# Tuning a nanobody against a putative acetyltransferase

The target was a putative acetyltransferase from Bacillaceae. Its binding site combined a helical stretch with several strands and loops, where hydrophobic patches lay among many acidic side chains.

Target sequence: MIKKIIEPSQIELDQIMNIWYQANCDAHDFINKRYWAERIEQVRELIPTATLYVFIKANEIVAFIGLAEHFIAGLFVKQQYRGQGIGQQLLQQAMRDQNSLELAVYCDNKQAVTFYQKNNFAIVEEKLDPAVEAMEYRMEWKR

Starting nanobody (VHH): QVQLQESGGGLVQAGGSLRLSCAASGNISRIYYMGWYRQAPGKEREFVAAILGSRNAAYADSVKGRFTISRDNAKNTVYLQMNSLKPEDTAVYYCASGLLSYWGQGTQVTVSS

Every structure and binding change here was computed by a model, and none was measured. Each mutant was compared with the parent sequence, meaning the best design up to that point. Substitutions always refer to the nanobody, and numbering runs sequentially along each chain, without an antibody scheme.

## 1. Y32A/Y102F

Tyr32 in CDR1 lay against target Phe71 and Glu102 and hydrogen-bonded to the latter, while Tyr102 in CDR3 had no steady partner. For Y32A/Y102F, predicted binding was much lower. No reliable pose emerged. Losing the Tyr32 ring was a plausible cause, though the two substitutions were not separated.

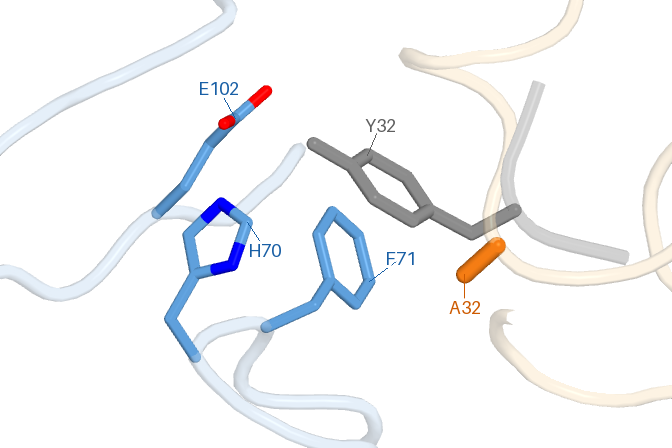
Y32A, with the old side chain gray, the new one orange, and target His70, Phe71 and Glu102 blue. Throughout, dashed lines are the polar contacts of just the one model drawn; the discussion ignores those that don't recur across predictions.

## 2. A50S/S101G

Ala50 in CDR2 touched target Leu46, and Ser101 in CDR3 hydrogen-bonded to target Asp129. Once A50S/S101G was made, the modelled interaction was severely undermined. The nanobody could not be placed with confidence. A hydroxyl beside leucine, a lost hydrogen bond, or both may have been responsible.

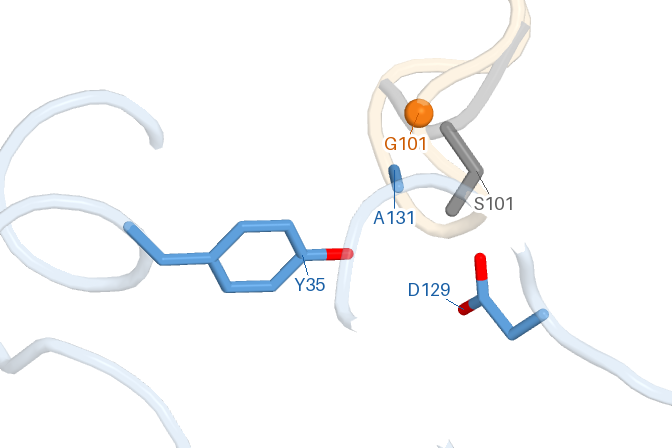
S101G, overlaid on the parent's pose, with target Tyr35, Asp129 and Ala131.

## 3. L100E

Leu100 in CDR3 rested against target Arg39 and formed a backbone hydrogen bond to it. With L100E, the nanobody was expected to bind less avidly. Its pose was uncertain, so nothing supported a salt bridge to the arginine. Perhaps the broadly acidic site disfavored another negative charge.

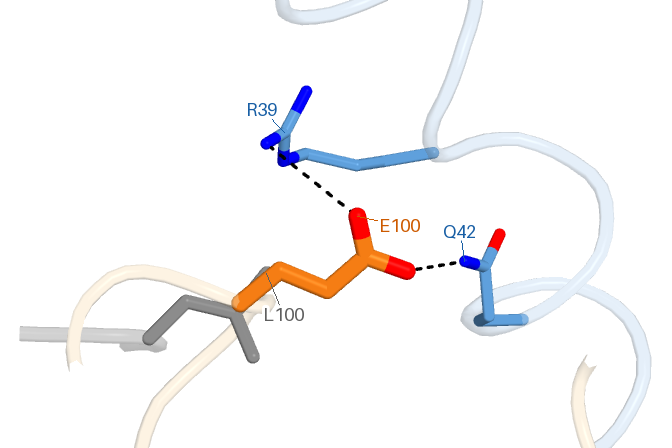
L100E beside target Arg39 and Gln42.

## 4. L52F

Leu52 in CDR2 nestled against target Ala68 and Phe71. For L52F, computed binding fell sharply. No dependable arrangement was found, but a rigid ring may have been too bulky for a space that accommodated leucine.

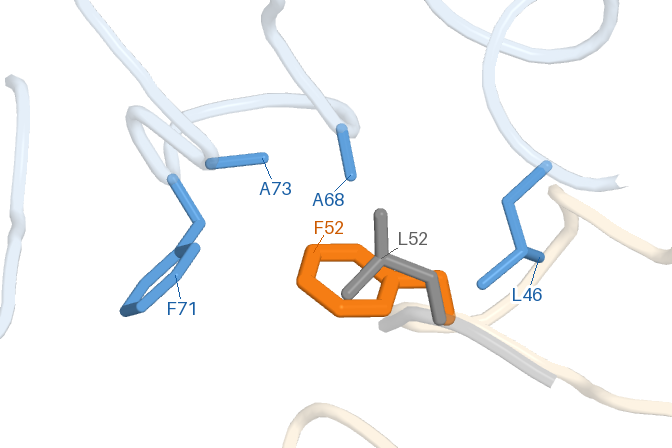
L52F among target Leu46, Ala68, Phe71 and Ala73.

## 5. R30W/L99M

Arg30 in CDR1 pressed against target Arg138, bringing two positive charges together. Leu99 in CDR3 touched target Tyr35 and Trp36, and its backbone hydrogen-bonded to Tyr35 and Arg39. Once R30W/L99M was made, the predicted interaction was strengthened, and this mutant became the parent sequence.

Trp30 spread across target Ala104, Glu125, Glu126, Lys127, Glu136, Tyr137 and Arg138, hydrogen-bonding to Glu125. Met99 kept only the backbone bond to target Arg39, and nanobody Arg55 lost its salt bridge to target Glu69. Long charged side chains offer nonpolar stems for an indole to rest on, so trading repulsion for packing probably helped, although neither substitution was tested alone.

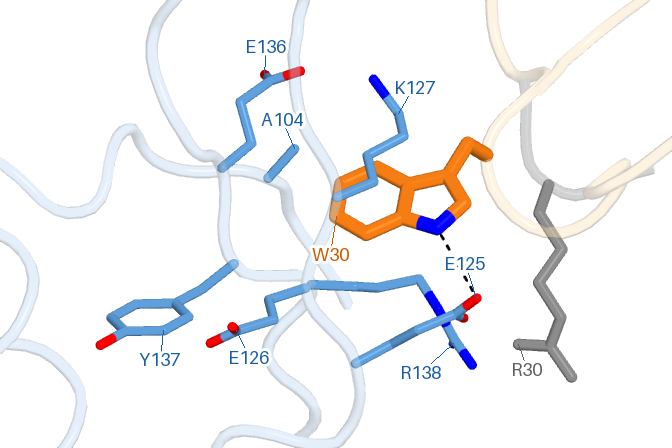
R30W with target Ala104, Glu125 to Lys127, and Glu136 to Arg138.

## 6. N56G/A58V

In CDR2, Asn56 hydrogen-bonded to the backbone and side chain of target Thr49, and Ala58 met target Glu45 and Leu46. With N56G/A58V, the nanobody was predicted to bind far less avidly. Its placement was unresolved. Glycine removed the bonding amide and branched valine may have crowded the helix, so either could have mattered.

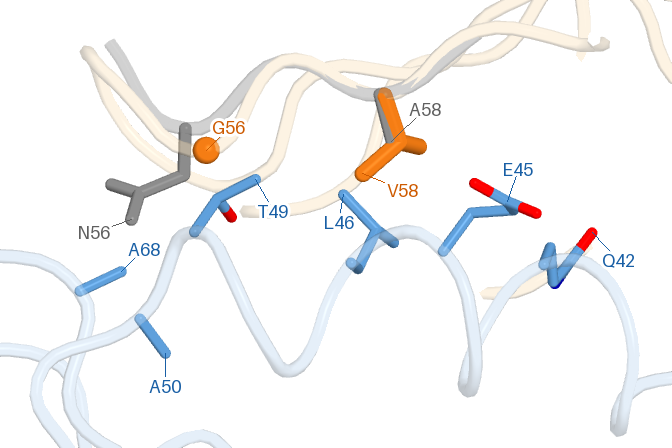
N56G/A58V, overlaid on the parent's pose, near target Glu45, Leu46 and Thr49.

## 7. A57W

Ala57 in CDR2 only grazed target Thr49. For A57W, modelled binding was much lower. The complex had no trustworthy pose. Light contact need not mean spare room, and the indole may have crowded the target or distorted CDR2.

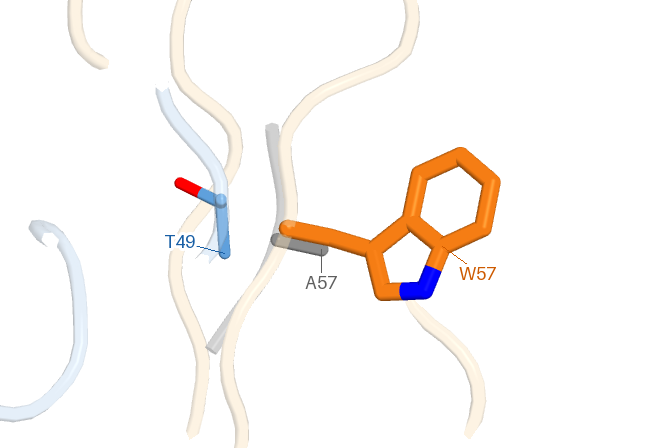
A57W beside target Thr49.

## 8. Y32M

Nanobody Tyr32 still packed against target Phe71 and Glu102, with a hydrogen bond to the glutamate. Once Y32M was made, the computed interaction was weakened. Met32 retained only Phe71. Nanobody Asn27 gained contacts with target Lys127, but Tyr37, Leu52 and Ala58 lost their links to target Gln42, Phe71 and Glu45, respectively. Hydrophobic bulk alone apparently could not replace a ring bearing a hydrogen-bond donor.

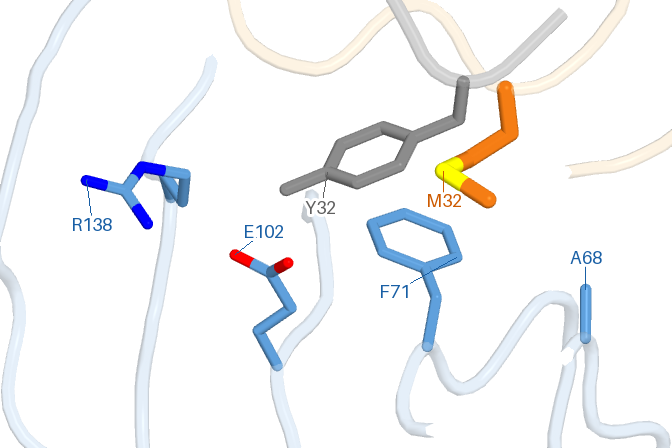
Y32M with target Ala68, Phe71, Glu102 and Arg138.

## 9. Y32W

The same tyrosine, partner of target Phe71 and Glu102, was next exchanged for tryptophan. With Y32W, the nanobody was expected to bind less tightly. Trp32 kept both partners and the hydrogen bond and added target His70, so its own contacts did not explain the decline. Elsewhere, nanobody Arg55 reached target Glu69 while Trp30 left target Ala104, suggesting that the larger ring shifted the fit.

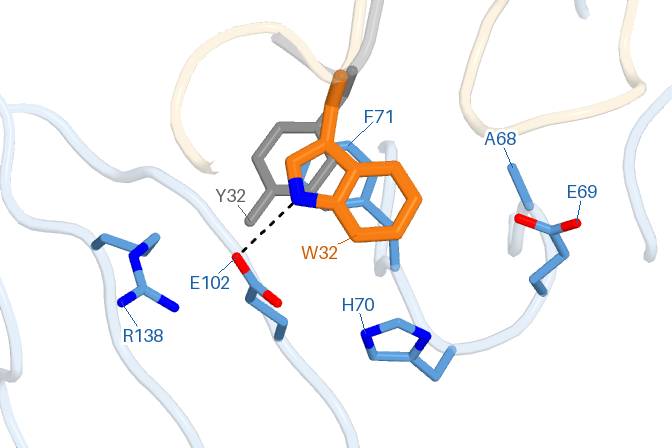
Y32W with target Ala68 to Phe71, Glu102 and Arg138.

## 10. S101Y

Nanobody Ser101 supplied a hydrogen bond to target Asp129. For S101Y, predicted binding was lower. Tyr101 traded that bond for packing against target Pro130 and Ala131. Although nanobody Asn56 gained target Ala68, Trp30 lost target Ala104, Glu136 and its bond to Glu125. The new packing seemingly failed to repay these losses.

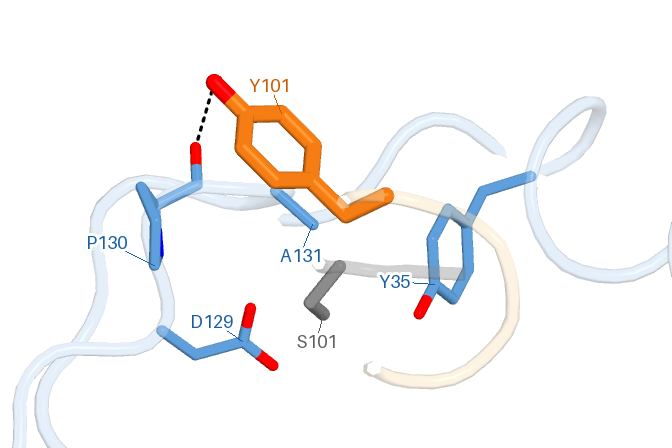
S101Y near target Tyr35, Asp129, Pro130 and Ala131.

## 11. M99W

Nanobody Met99 held target Arg39 through a backbone hydrogen bond. Once M99W was made, the modelled interaction was greatly undermined. No convincing pose remained. Leucine and methionine had both been accommodated here, so the broad, rigid indole may have kept CDR3 from approaching the helix.

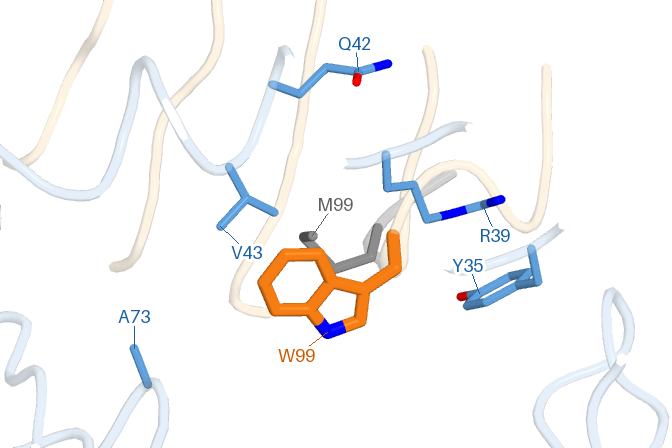
M99W among target Tyr35, Arg39, Gln42, Val43 and Ala73.

## 12. L100G

In the parent sequence, Leu100 leaned on target Arg39. With L100G, the nanobody was predicted to bind more avidly, and the substitution was carried forward. Gly100 merely brushed target Arg39 and Ala131, but nanobody Arg55 regained its salt bridge to target Glu69, and Asn56 touched target Ala68. Removing the side chain may have let the nanobody settle more comfortably, a freedom that glutamate would not have offered.

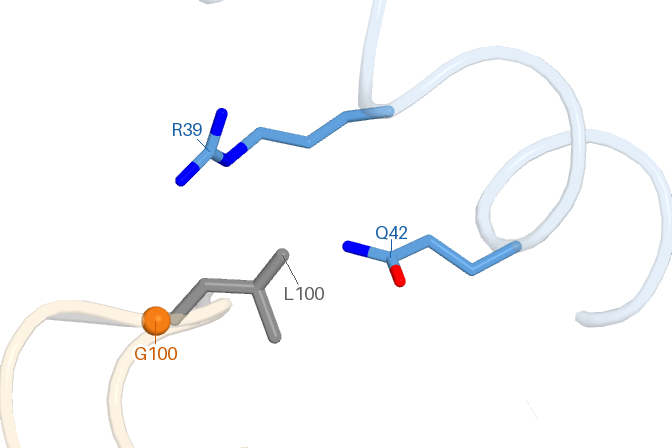
L100G beside target Arg39 and Gln42.

## 13. W30E

Nanobody Trp30 covered target Ala104, Glu125, Lys127 and Glu136 to Arg138, hydrogen-bonding to Glu125. For W30E, computed binding was lower. Glu30 lost this packing and put a negative charge near target Glu125, which also lost its hydrogen bond from nanobody Ser29. Arginine and glutamate had each met a like charge here, suggesting that this mixed patch suited a neutral aromatic.

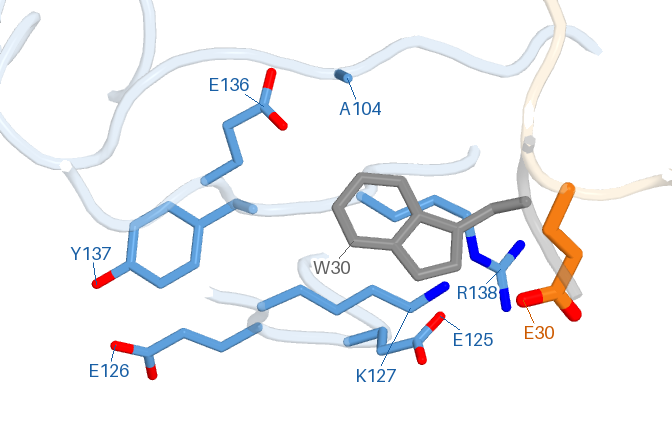
W30E with target Ala104, Glu125 to Lys127, and Glu136 to Arg138.

## 14. A58G

Nanobody Ala58 sat against Glu45 and Leu46 on the target helix. Once A58G was made, the predicted interaction was strengthened, giving a new parent sequence. Gly58 scarcely touched either residue, but nanobody Tyr33 gained target Phe71 and Met99 packed against target Arg39. Deleting the methyl group probably allowed closer seating elsewhere, consistent with the poor showing of the double mutant containing valine here.

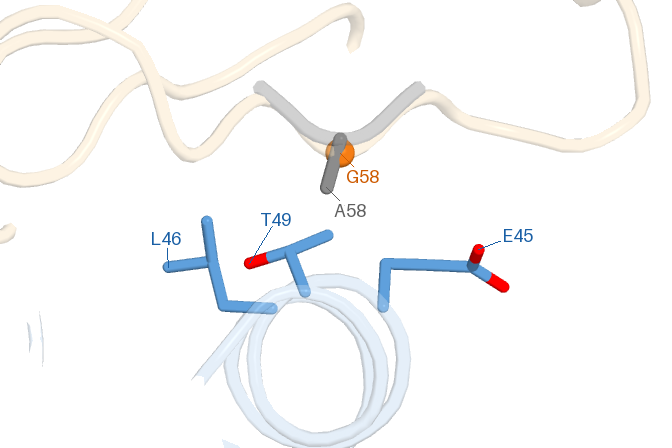
A58G near target Glu45, Leu46 and Thr49.

## 15. L52W

Nanobody Leu52 remained in contact with target Ala68 and Phe71. With L52W, binding was expected to be far weaker. Trp52 touched target Leu46, Ala68 and Ala73 but lost Phe71. Nanobody Asn27 and Ser54 gained hydrogen bonds, while Trp30 lost target Ala104 and Phe47 lost target Glu41. As with phenylalanine, a large ring probably fitted poorly, despite the added contacts.

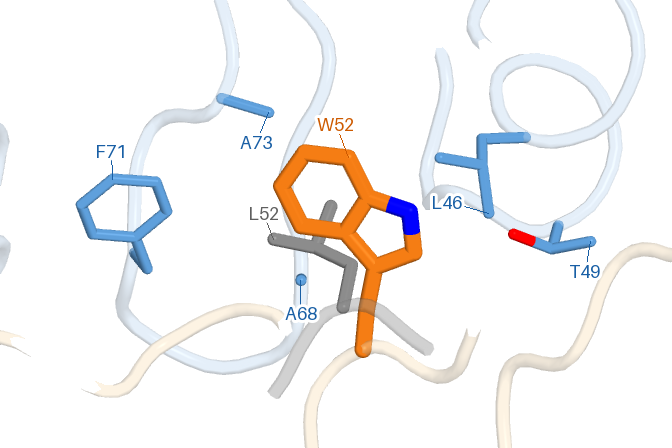
L52W among target Leu46, Thr49, Ala68, Phe71 and Ala73.

## 16. G53R/Y59G

In CDR2, Gly53 had no lasting target contact, and Tyr59 only skimmed target Glu45. For G53R/Y59G, modelled binding dropped steeply. The pose was too uncertain for contacts to explain why. Glycine permits tight turns and tyrosine can support a fold, so either substitution might have altered the shape of CDR2.

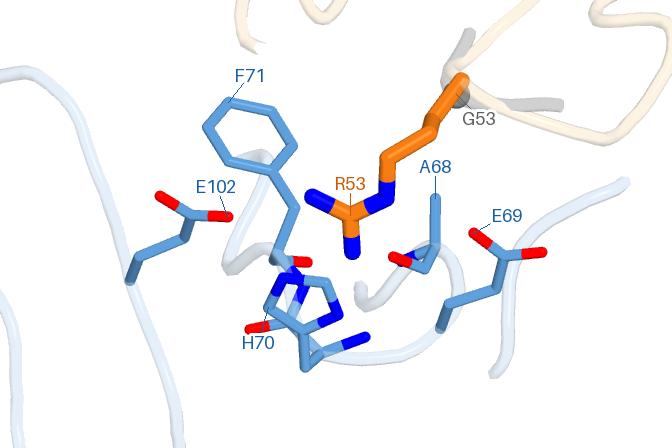
G53R, overlaid on the parent's pose, with target Ala68 to Phe71 and Glu102.

## 17. A57N

Nanobody Ala57 made faint contact with target Leu46 and Thr49. Once A57N was made, the computed interaction was weakened. Asn57 only grazed those residues and target Glu45. Nanobody Asn27 and Tyr33 gained hydrogen bonds, but Trp30, Tyr33 and Met99 lost packing against target Ala104, Phe71 and Val43, respectively. Together with A57W, this suggested that larger side chains here disturbed the wider fit.

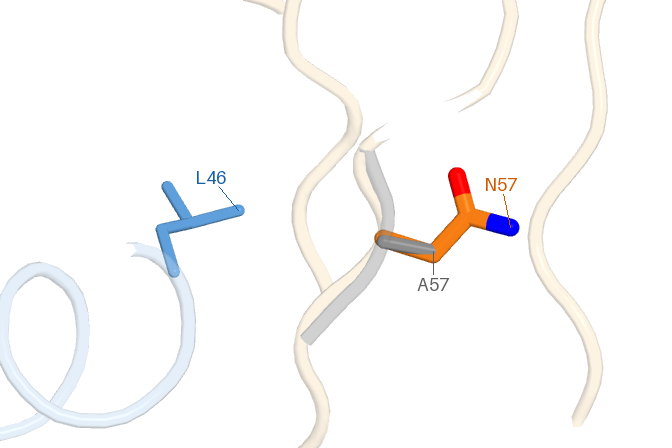
A57N beside target Leu46.

## What the target wanted from a binder

The best design was mutant 14, carrying R30W/A58G/L99M/L100G. It was predicted to bind far better than the starting nanobody, and its interface was modelled with confidence.

Final sequence: QVQLQESGGGLVQAGGSLRLSCAASGNISWIYYMGWYRQAPGKEREFVAAILGSRNAGYADSVKGRFTISRDNAKNTVYLQMNSLKPEDTAVYYCASGMGSYWGQGTQVTVSS

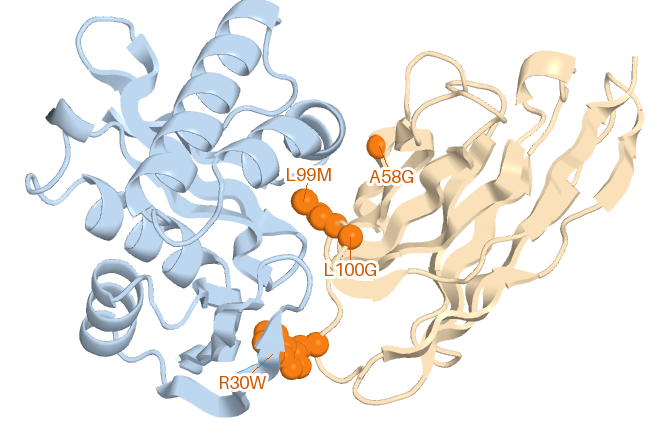
The final complex, with the target pale blue, the nanobody pale orange, and side chains that differ from the start as orange spheres.

In CDR1, the predictions favored tryptophan at position 30, across the target strands bearing Glu125 and Arg138, and tyrosine at 32, against target Phe71 and Glu102. In CDR2 they favored leucine at 52, beside target Ala68 and Phe71. In CDR3 they accommodated flexible methionine at 99, beside target Arg39, and favored serine at 101, bonded to target Asp129. Nanobody Tyr33, Tyr37, Phe47, Ala50 and Asn56 also engaged the target helix, though none was varied alone.

Around these contacts, the predictions favored small residues: glycine at 58 and 100, and alanine at 57. They disfavored charge at 30, aromatic rings at 52, 57, 99 and 101, and glutamate at 100. Among the positions tried, extra bulk appeared useful only at 30, while near the helix a smaller side chain seemed to let the rest of the nanobody fit better.